Researcher: The target is the molybdopterin synthase sulfur carrier subunit from Gammaproteobacteria, with this sequence: MMFSIQYFASVREQLGSAGETLEASGQIHTVADLTAMLAARGGAWTVLEDRHAVLVAVDQTVADRNRALTGHEEVAFFPPMTGG

The starting nanobody, numbered sequentially along its chain, is: DVQLVESGGGLVQAGGSLRLSCAASGFTVSSADMYWGRQAPGKGREWVSGIFADGGKIYYASSVKGRFTISRDNAKNTLYLQMNNLKPEDTALYYCATPKSRSRPVGGNRLYWGQGTQVTVSS

Co-folded model of the target and the binder:
């Protein structure tokens, strides 16, 4: 499985990365699975599992964490714009 | 200081179109992450569409993809939302926002947003 991953705005700043290509074995079935793999790196990466702090888009459309993945998607992580 | 002023809202029949504008001052639109949100009466705020400074990457909520188009005019320092095939459920106060990043080592967002422009879609 090969995911093209991008990190935007404060997510990029917190992670120190603008993106990566992730090669992963076939245990990723959903956005939640992919997010958990990234968050397992620890430290700042754990923010990706906070659905109130980070939105996810799959192939340019915002998706929930149960969205199915097939293994060739473009995935983006970025902060939501909650009212102040 | 940062200011965002939305305009272009109004009353439109279902199937119609509107273009919203967000005039920005106090920062350069092309160097900022920008988005449109909306809030219908009695409902929470919904993220609608965004354009990010990094390469101008564009994202949409699933409810509007294929019908709405976000764009910006860097010369006019203005963000746009073209809304086509409008539906009654698109009725909301539409606002633009920027989550301008802080310069601190641990990033934090200061949310800047306008007063919004009302869009009402009648059936």
């Amino acid at each position: 499985m090969m995911f093209s991953i991008q990190y935007f705005a404060s997510v990029r700043e917190q992670l120190g990365s603008a993106g990566e290509t992730l090669e992963a074995s076939g245990q990723i079935h959903t956005v939640a699975d992919l997010t958990a793999m990234l968050a397992a790196r620890g430290g700042a990466w754990t923010v990706l599992e906070d659905r109130h702090a980070v939105l996810v888009a799959v192939d340019q459309t915002v998706a929930d964490r149960n969205r199915a993945l097939t293994g060739h998607e473009e995935v983006a992580f970025f902060p939501p714009m909650t009212g102040g | 200081d940062v200011q965002l002023v939305e305009s272009g809202g109004g009353l439109v029949q279902a199937g119609g179109s509107l273009r919203l504008s967000c005039a920005a001052s106090g920062f350069t639109v092309s160097s900022a992450d920008m988005y449109w949100g909306r809030q219908a009466p009695g409902k929470g705020r919904e993220w609608v569409s965004g354009i990010f400074a990094d390469g101008g990457k564009i994202y949409y909520a699933s409810s509007v993809k294929g019908r709405f188009t976000i764009s910006r005019d860097n010369a006019k320092n203005t963000l746009y939302l073209q809304m086509n095939n409008l539906k009654p459920e698109d009725t909301a106060l539409y606002y633009c926002a920027t989550p301008k990043s802080r310069s601190r080592p641990v990033g934090g967002n200061r949310l800047y947003w306008g007063q919004g422009t009302q869009v009402t879609v009648s059936s």

Modeller: All structures and binding changes here are computational predictions, not measurements.

Researcher: Does Y to K at position 59, with G to N at position 107, make a better binder than the starting design?

Modeller: No, it is predicted to be poorer. In the binder's CDR2, Y59 rests against target F8, A57, Q60 and A76, while G107 in CDR3 has no stable contact. The variant cannot be placed reliably. Losing the aromatic ring is a plausible cause, though the substitutions are not separated. The start remains the reference, the best design so far.

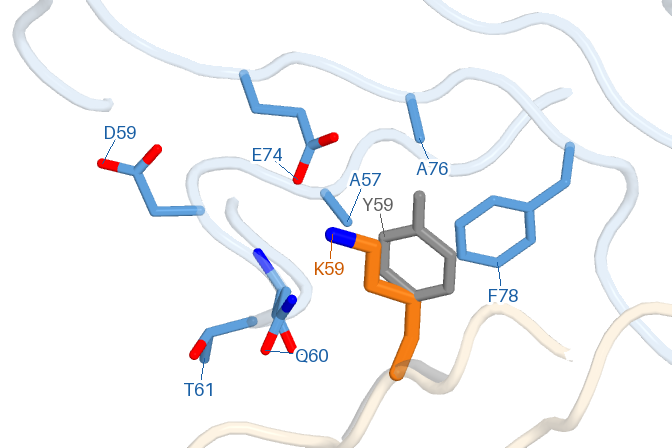
Y to K at position 59, overlaid on the earlier pose, with the old side chain gray, the new one orange and target residues including A57, Q60 and A76 blue. These views use one predicted model apiece and draw its polar contacts as dashes; the text goes by what most predictions agree on, which may be fewer bonds.

Researcher: True or false: K to I at position 57, with N to G at position 109, strengthens binding.

Modeller: False; predicted binding gets weaker. Binder K57 lies against target F8, and binder N109 hydrogen-bonds to target S10. Glycine has no side chain to make that bond, but without a dependable model of the complex, the cause is uncertain.

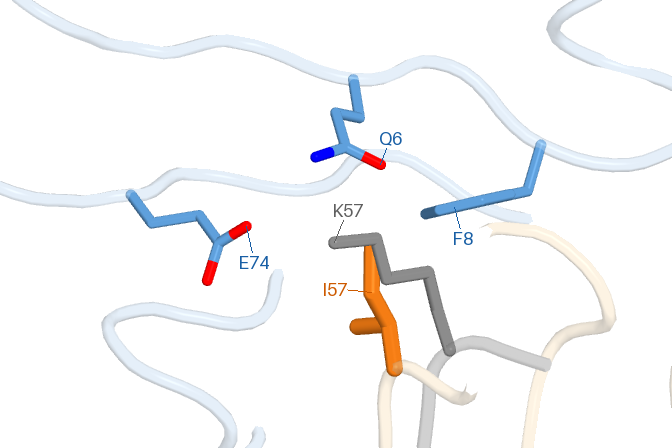
K to I at position 57, with target Q6, F8 and E74.

Researcher: Pick the word for F to L at position 52, with K to S at position 57: stronger or weaker?

Modeller: Weaker, in the prediction. Both original residues touch target F8, and binder F52 also meets target F78. The variant's placement is uncertain, but smaller side chains may cover these aromatic rings less well.

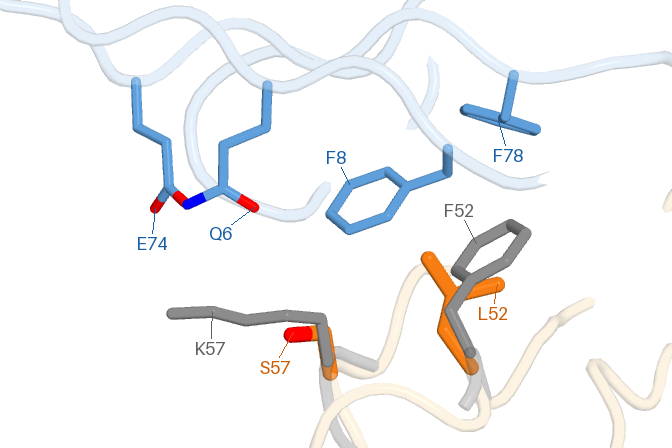
F to L at position 52 and K to S at position 57, with target Q6, F8, E74 and F78.

Researcher: Is the variant with L to W at position 111 stronger or weaker than the reference?

Modeller: Much stronger, as modelled, and it becomes the reference. In CDR3, leucine touches target M81 and G83, whereas tryptophan keeps only M81. Elsewhere, binder Y35 gains a hydrogen bond to the target's P79 backbone, and the backbone of binder V106 bonds to target Q14, although binder K65 loses contacts with target D59 and T61. The larger ring may help by settling the surrounding interface.

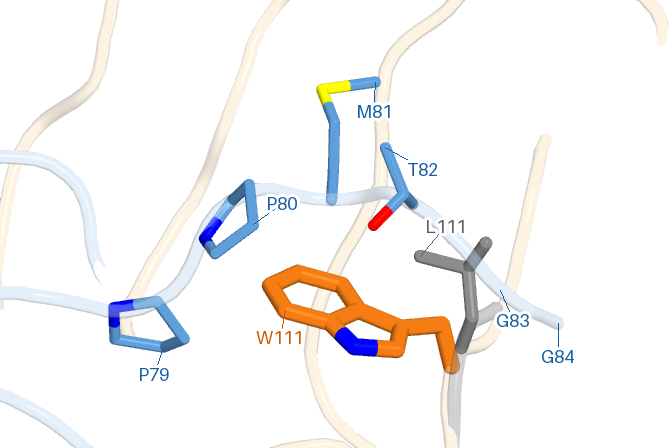
L to W at position 111, with target P79 through G84.

Researcher: Does Y to W at position 35, with N to Y at position 109, improve on that reference?

Modeller: No, it is a far poorer binder by prediction. In CDR1, W35 still touches target M81 but lacks tyrosine's bond to the target's P79 backbone. Binder N109 only grazes target G83, while Y109 reaches target A9, S10 and E13. Meanwhile, binder V106 loses its hold on target S10, V11 and Q14, so the added bulk may displace useful contacts.

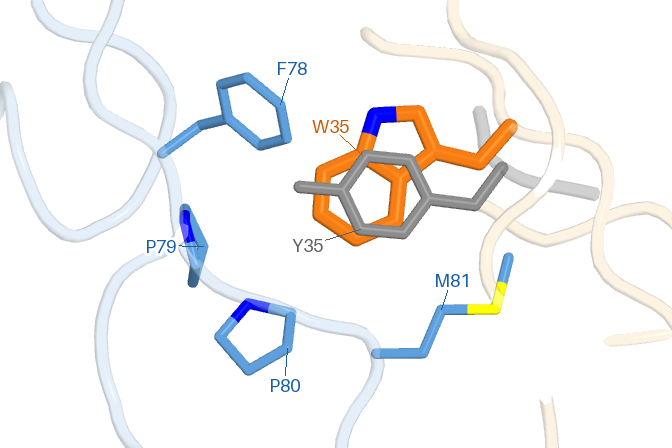
Y to W at position 35, with target F78 through M81.

Researcher: True or false: F to W at position 52, with R to Y at position 102, strengthens binding.

Modeller: False; computed binding gets much weaker. Tyrosine removes a positive CDR3 charge near target R12, which might relieve repulsion, but no reliable complex emerges. Tryptophan may fit poorly where binder F52 meets target F8 and F78, though either substitution could be responsible.

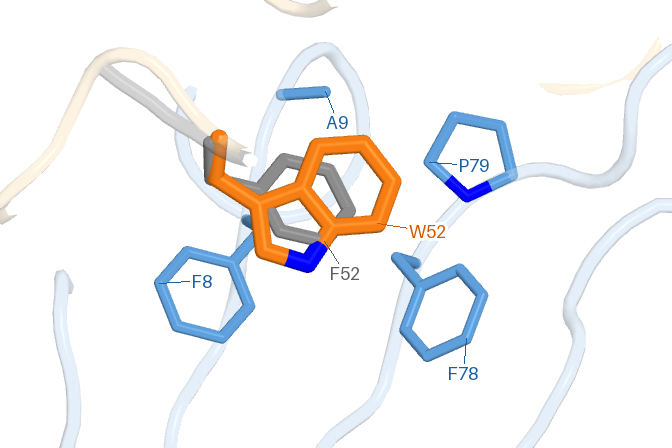
F to W at position 52, with target F8, A9, F78 and P79.

Researcher: Which word fits Y to W at position 59 alone: stronger or weaker?

Modeller: Weaker, by a large predicted margin. Binder Y59 fits among target F8, A57, Q60, A76 and F78, and the tryptophan variant has no convincing placement. This site seems to need a particular shape as well as an aromatic ring.

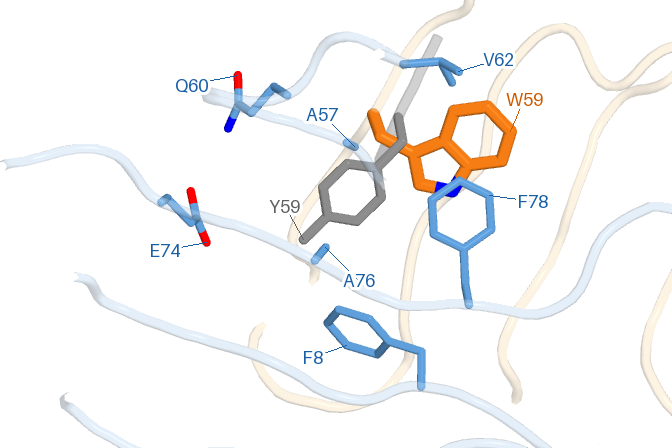
Y to W at position 59, with target residues including F8, A57, Q60 and F78.

Researcher: Is W to Y at position 111 stronger or weaker than the reference?

Modeller: Much weaker, the model predicts. Tyrosine keeps the contact with target M81 and adds a hydrogen bond to the target's P80 backbone, but binder Y35 loses its bond to target P79. That bond is also absent with leucine at 111, suggesting that tryptophan supports it.

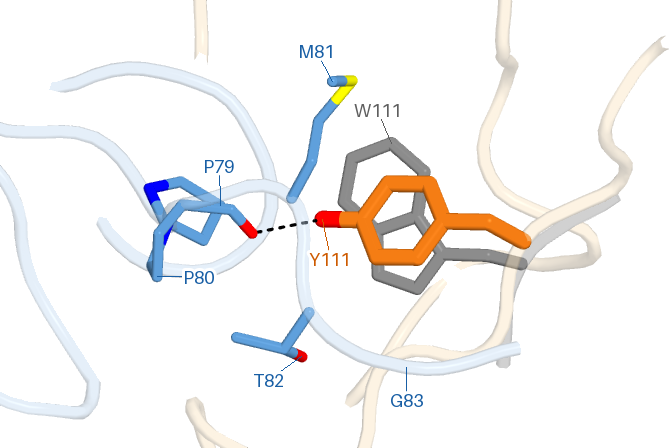
W to Y at position 111, with target P79 through G83.

Researcher: Does I to V at position 58, with N to D at position 109, give a better binder?

Modeller: Yes, it is predicted to be better, and both substitutions carry forward. Binder residue 58 only brushes target Q60 either way. Where N109 grazes target G83, D109 hydrogen-bonds to target S10 and, through its backbone, to target T82. Binder W111 also bonds to T82, while binder K57 loses a salt bridge to target E74. Better anchoring of CDR3 may explain the gain, but neither substitution is isolated.

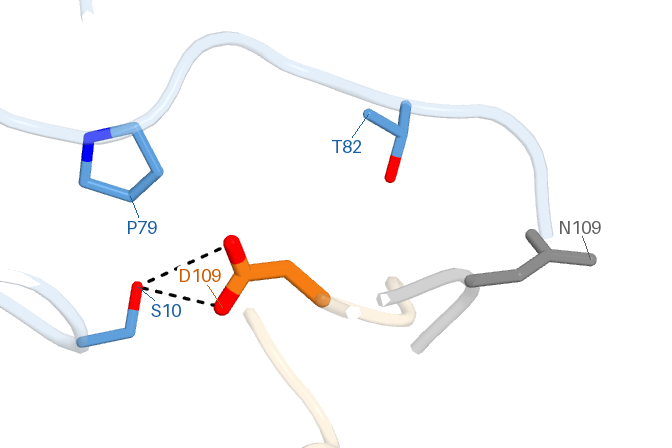
N to D at position 109, with the old binder overlaid on the new pose beside target S10, P79 and T82.

Researcher: True or false: D back to N at position 109, with W to H at position 111, strengthens binding.

Modeller: False; expected binding gets weaker. Asparagine keeps the bonds to target S10 and T82, and histidine keeps the contacts with target M81 and T82, so direct contacts explain little. One possible cause is that binder Y35 again loses its bond to target P79.

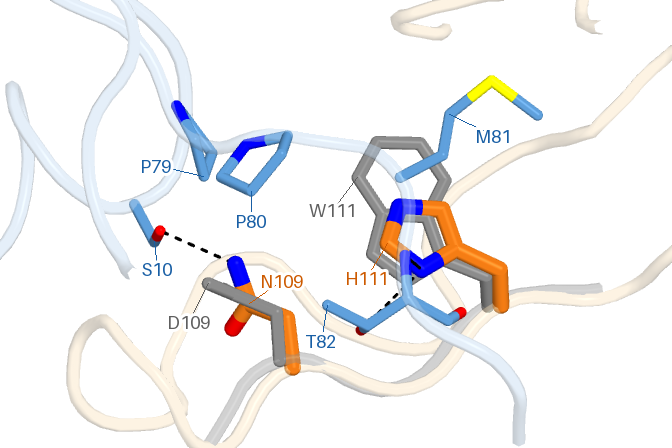
W to H at position 111 and D to N at position 109, with target S10 and P79 through T82.

Researcher: Stronger or weaker: F to M at position 52, with V to S at position 106?

Modeller: Far weaker, as computed. In CDR3, V106 nestles among target S10, V11, Q14, V47 and A53, whereas serine makes no lasting contact. Methionine keeps target F8 but loses F78, and binder D54 loses its salt bridge to target R12. Lost nonpolar packing probably outweighs new salt bridges to target E13 and E74.

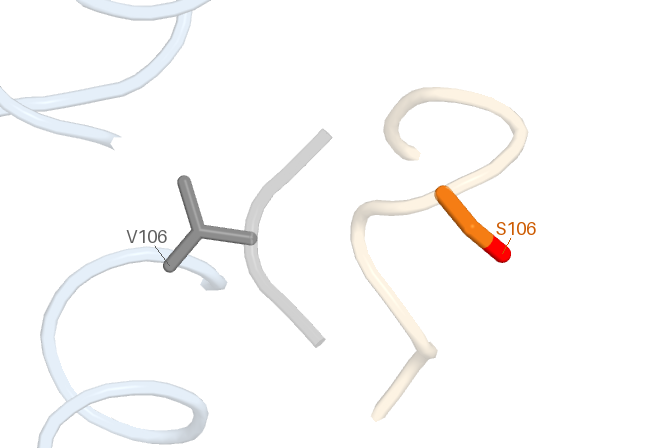
V to S at position 106, with the old binder overlaid on the new pose and no target residue near enough to draw.

Researcher: Is K to I at position 57, with V to S at position 106, stronger or weaker than the reference?

Modeller: Much weaker in the model, with no trustworthy bound arrangement. The substitutions replace the lysine beside target F8 and the valine beside target V11, V47 and A53. Small, polar serine probably suits that nonpolar patch badly, though isoleucine may contribute.

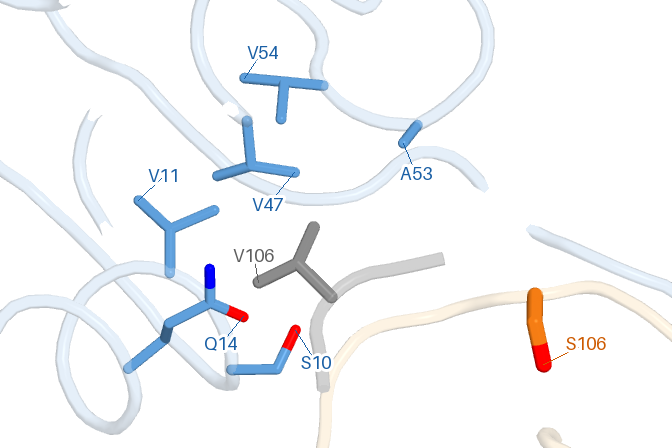
V to S at position 106, overlaid on the earlier pose, with target residues including V11, Q14, V47 and A53.

Researcher: Is the binder better with Y to F at position 59 and V to L at position 106?

Modeller: No, it is predicted to be far poorer, and its placement is unresolved. Phenylalanine removes the hydroxyl from the ring beside target F8 and Q60, and leucine adds bulk beside target V11 and V47. Both changes look conservative, which suggests that at least one site needs a close fit.

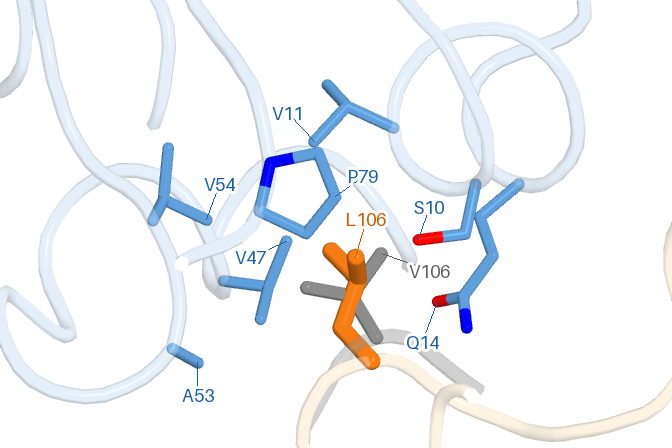
V to L at position 106, with target residues including V11, Q14, V47 and A53.

Researcher: True or false: V to S at position 106, with W to H at position 111, strengthens binding.

Modeller: False; modelled binding falls sharply. Histidine keeps target M81 and T82, even adding a bond to the T82 backbone. However, serine gives up valine's packing and its backbone bond to target Q14, and binder Y35 loses its bond to target P79. An extra hydrogen bond apparently cannot offset these losses.

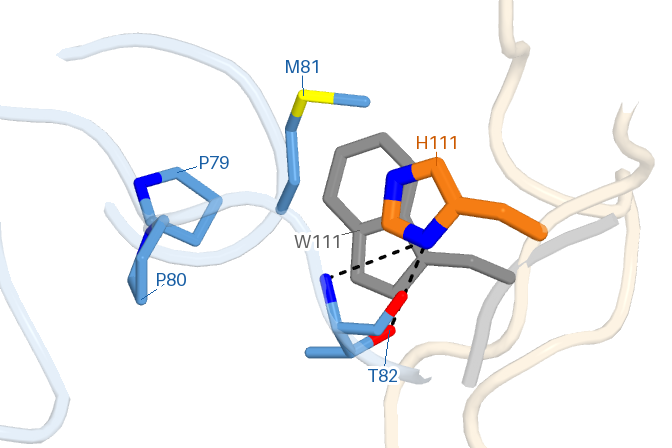
W to H at position 111, with target P79 through T82.

Researcher: Choose stronger or weaker for K to N at position 57, with V to S at position 106.

Modeller: Much weaker, by prediction. Asparagine stays against target F8 and adds a hydrogen bond to target Q6, but serine only skims target Q14 and V47. Binder D109 and W111 both lose their bonds to target T82, so valine may help hold the rest of CDR3 in place.

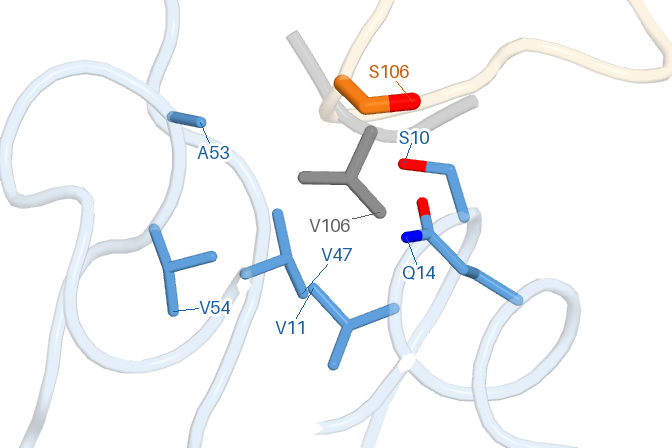
V to S at position 106, with target S10, V11, Q14, V47, A53 and V54.

Researcher: Is F to Y at position 52, with Y to F at position 59, stronger or weaker than the reference?

Modeller: Far weaker, as modelled. Binder residue 52 trades target F78 for A76, while residue 59 leaves target F8 and A76 and picks up V62. Binder Y35 also loses target P79 and M81. Moving a hydroxyl between the rings seems to disturb packing well beyond them.

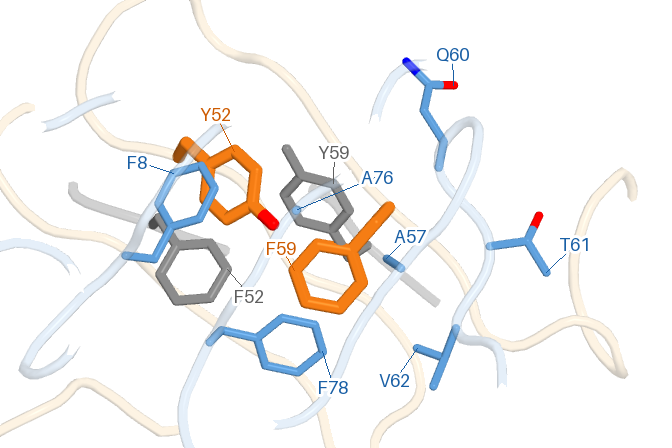
Y to F at position 59 and F to Y at position 52, with target residues including F8, V62, A76 and F78.

Researcher: Does R to S at position 102, with W to Q at position 111, make a better binder?

Modeller: No, a much poorer one is predicted. Binder residue 102 hardly reaches target E13 in either form. Glutamine touches target M81 but loses T82, and the bonds from binder Y35 to target P79 and binder D109 to target T82 disappear. The contacts point to the missing tryptophan ring, without excluding an effect from serine.

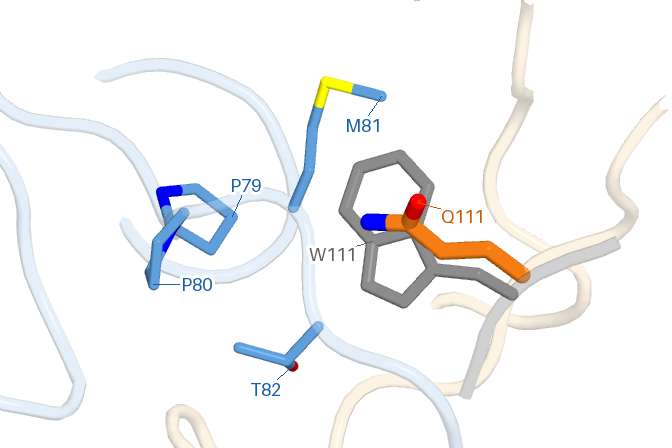
W to Q at position 111, with target P79 through T82.

Researcher: True or false: F to W at position 52, with Y to F at position 59, strengthens binding.

Modeller: False; predicted binding is far weaker. Tryptophan keeps target F8 and F78 and adds A76, but binder F59 loses target F8, A57 and A76. Binder Y35 loses target P79 and M81, and binder W47 loses target L55. The larger ring may gain its contact at its neighbours' expense.

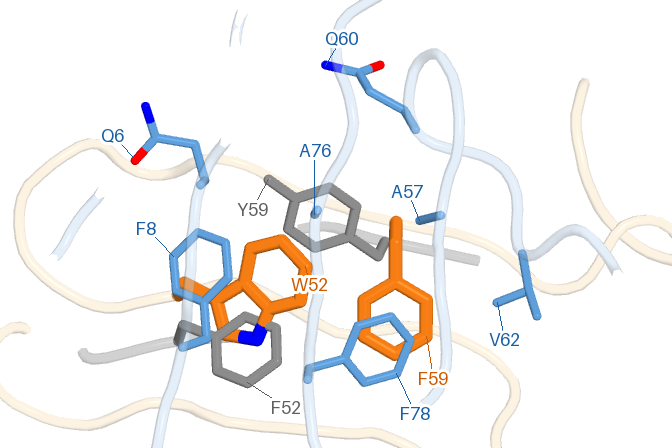
Y to F at position 59 and F to W at position 52, with target residues including F8, A57, A76 and F78.

Researcher: Stronger or weaker: D to S at position 54, with V to G at position 58?

Modeller: Stronger, in the prediction, so this becomes the reference. In CDR2, D54 touches target F8 and forms a salt bridge with target R12, whereas serine hydrogen-bonds to R12. Glycine replaces a glancing contact with target Q60 by a backbone hydrogen bond. Binder K57 moves from target F8 to Q60 and pairs with target E74. Glycine's flexibility may let the loop settle differently, but the credit belongs to the pair.

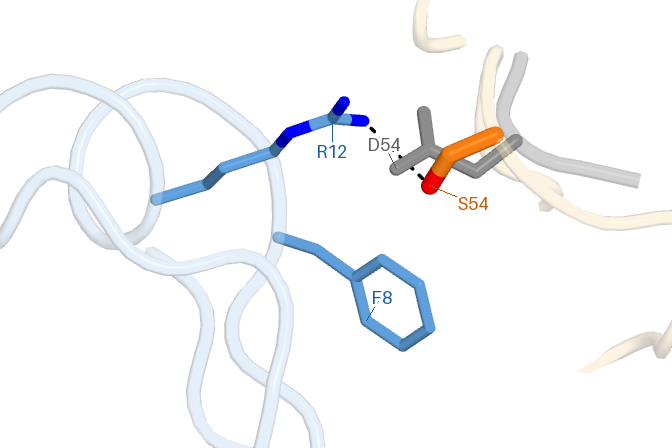
D to S at position 54, with target F8 and R12.

Researcher: Which design is best overall?

Modeller: That last variant, which is predicted to bind far better than the start and has a confidently modelled interface. It carries S54, G58, D109 and W111, and its sequence is: DVQLVESGGGLVQAGGSLRLSCAASGFTVSSADMYWGRQAPGKGREWVSGIFASGGKGYYASSVKGRFTISRDNAKNTLYLQMNNLKPEDTALYYCATPKSRSRPVGGDRWYWGQGTQVTVSS

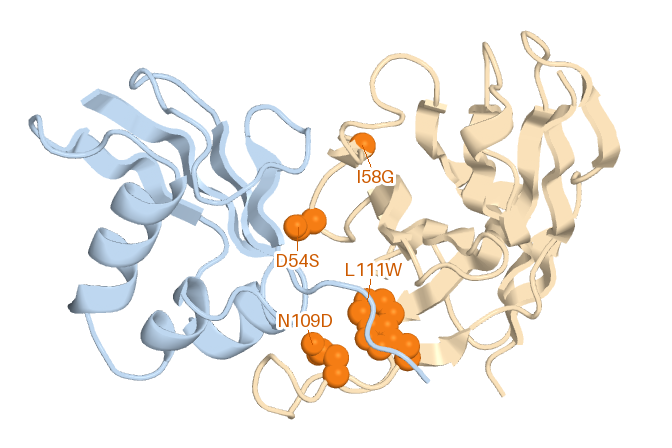
The whole final complex, with the target pale blue, the binder pale orange and side chains that differ from the start as orange spheres.

Researcher: What does this target want from a binder?

Modeller: The predictions favor closely fitted rings over target F8 and F78: phenylalanine at binder position 52 and tyrosine at 59, with framework W47 also covering F78. Along target P79 to T82, they favor tryptophan at binder position 111, whose benefit is seen in isolation, and tyrosine at 35 bonding to the target backbone. Valine at binder position 106 appears to suit the patch around target V11, V47 and A53, though it is only ever changed alongside another residue.

Around this core, the favored design uses small or polar residues: binder D109 bonds to target S10 and T82, binder S54 to target R12, and the backbones of binder G58 and Y60 to target Q60.

The predictions argue against resizing or swapping the core rings, putting serine or leucine at 106, or replacing tryptophan at 111. Several poorer variants gain hydrogen bonds or salt bridges, so a new contact is best judged by what it costs elsewhere in the interface.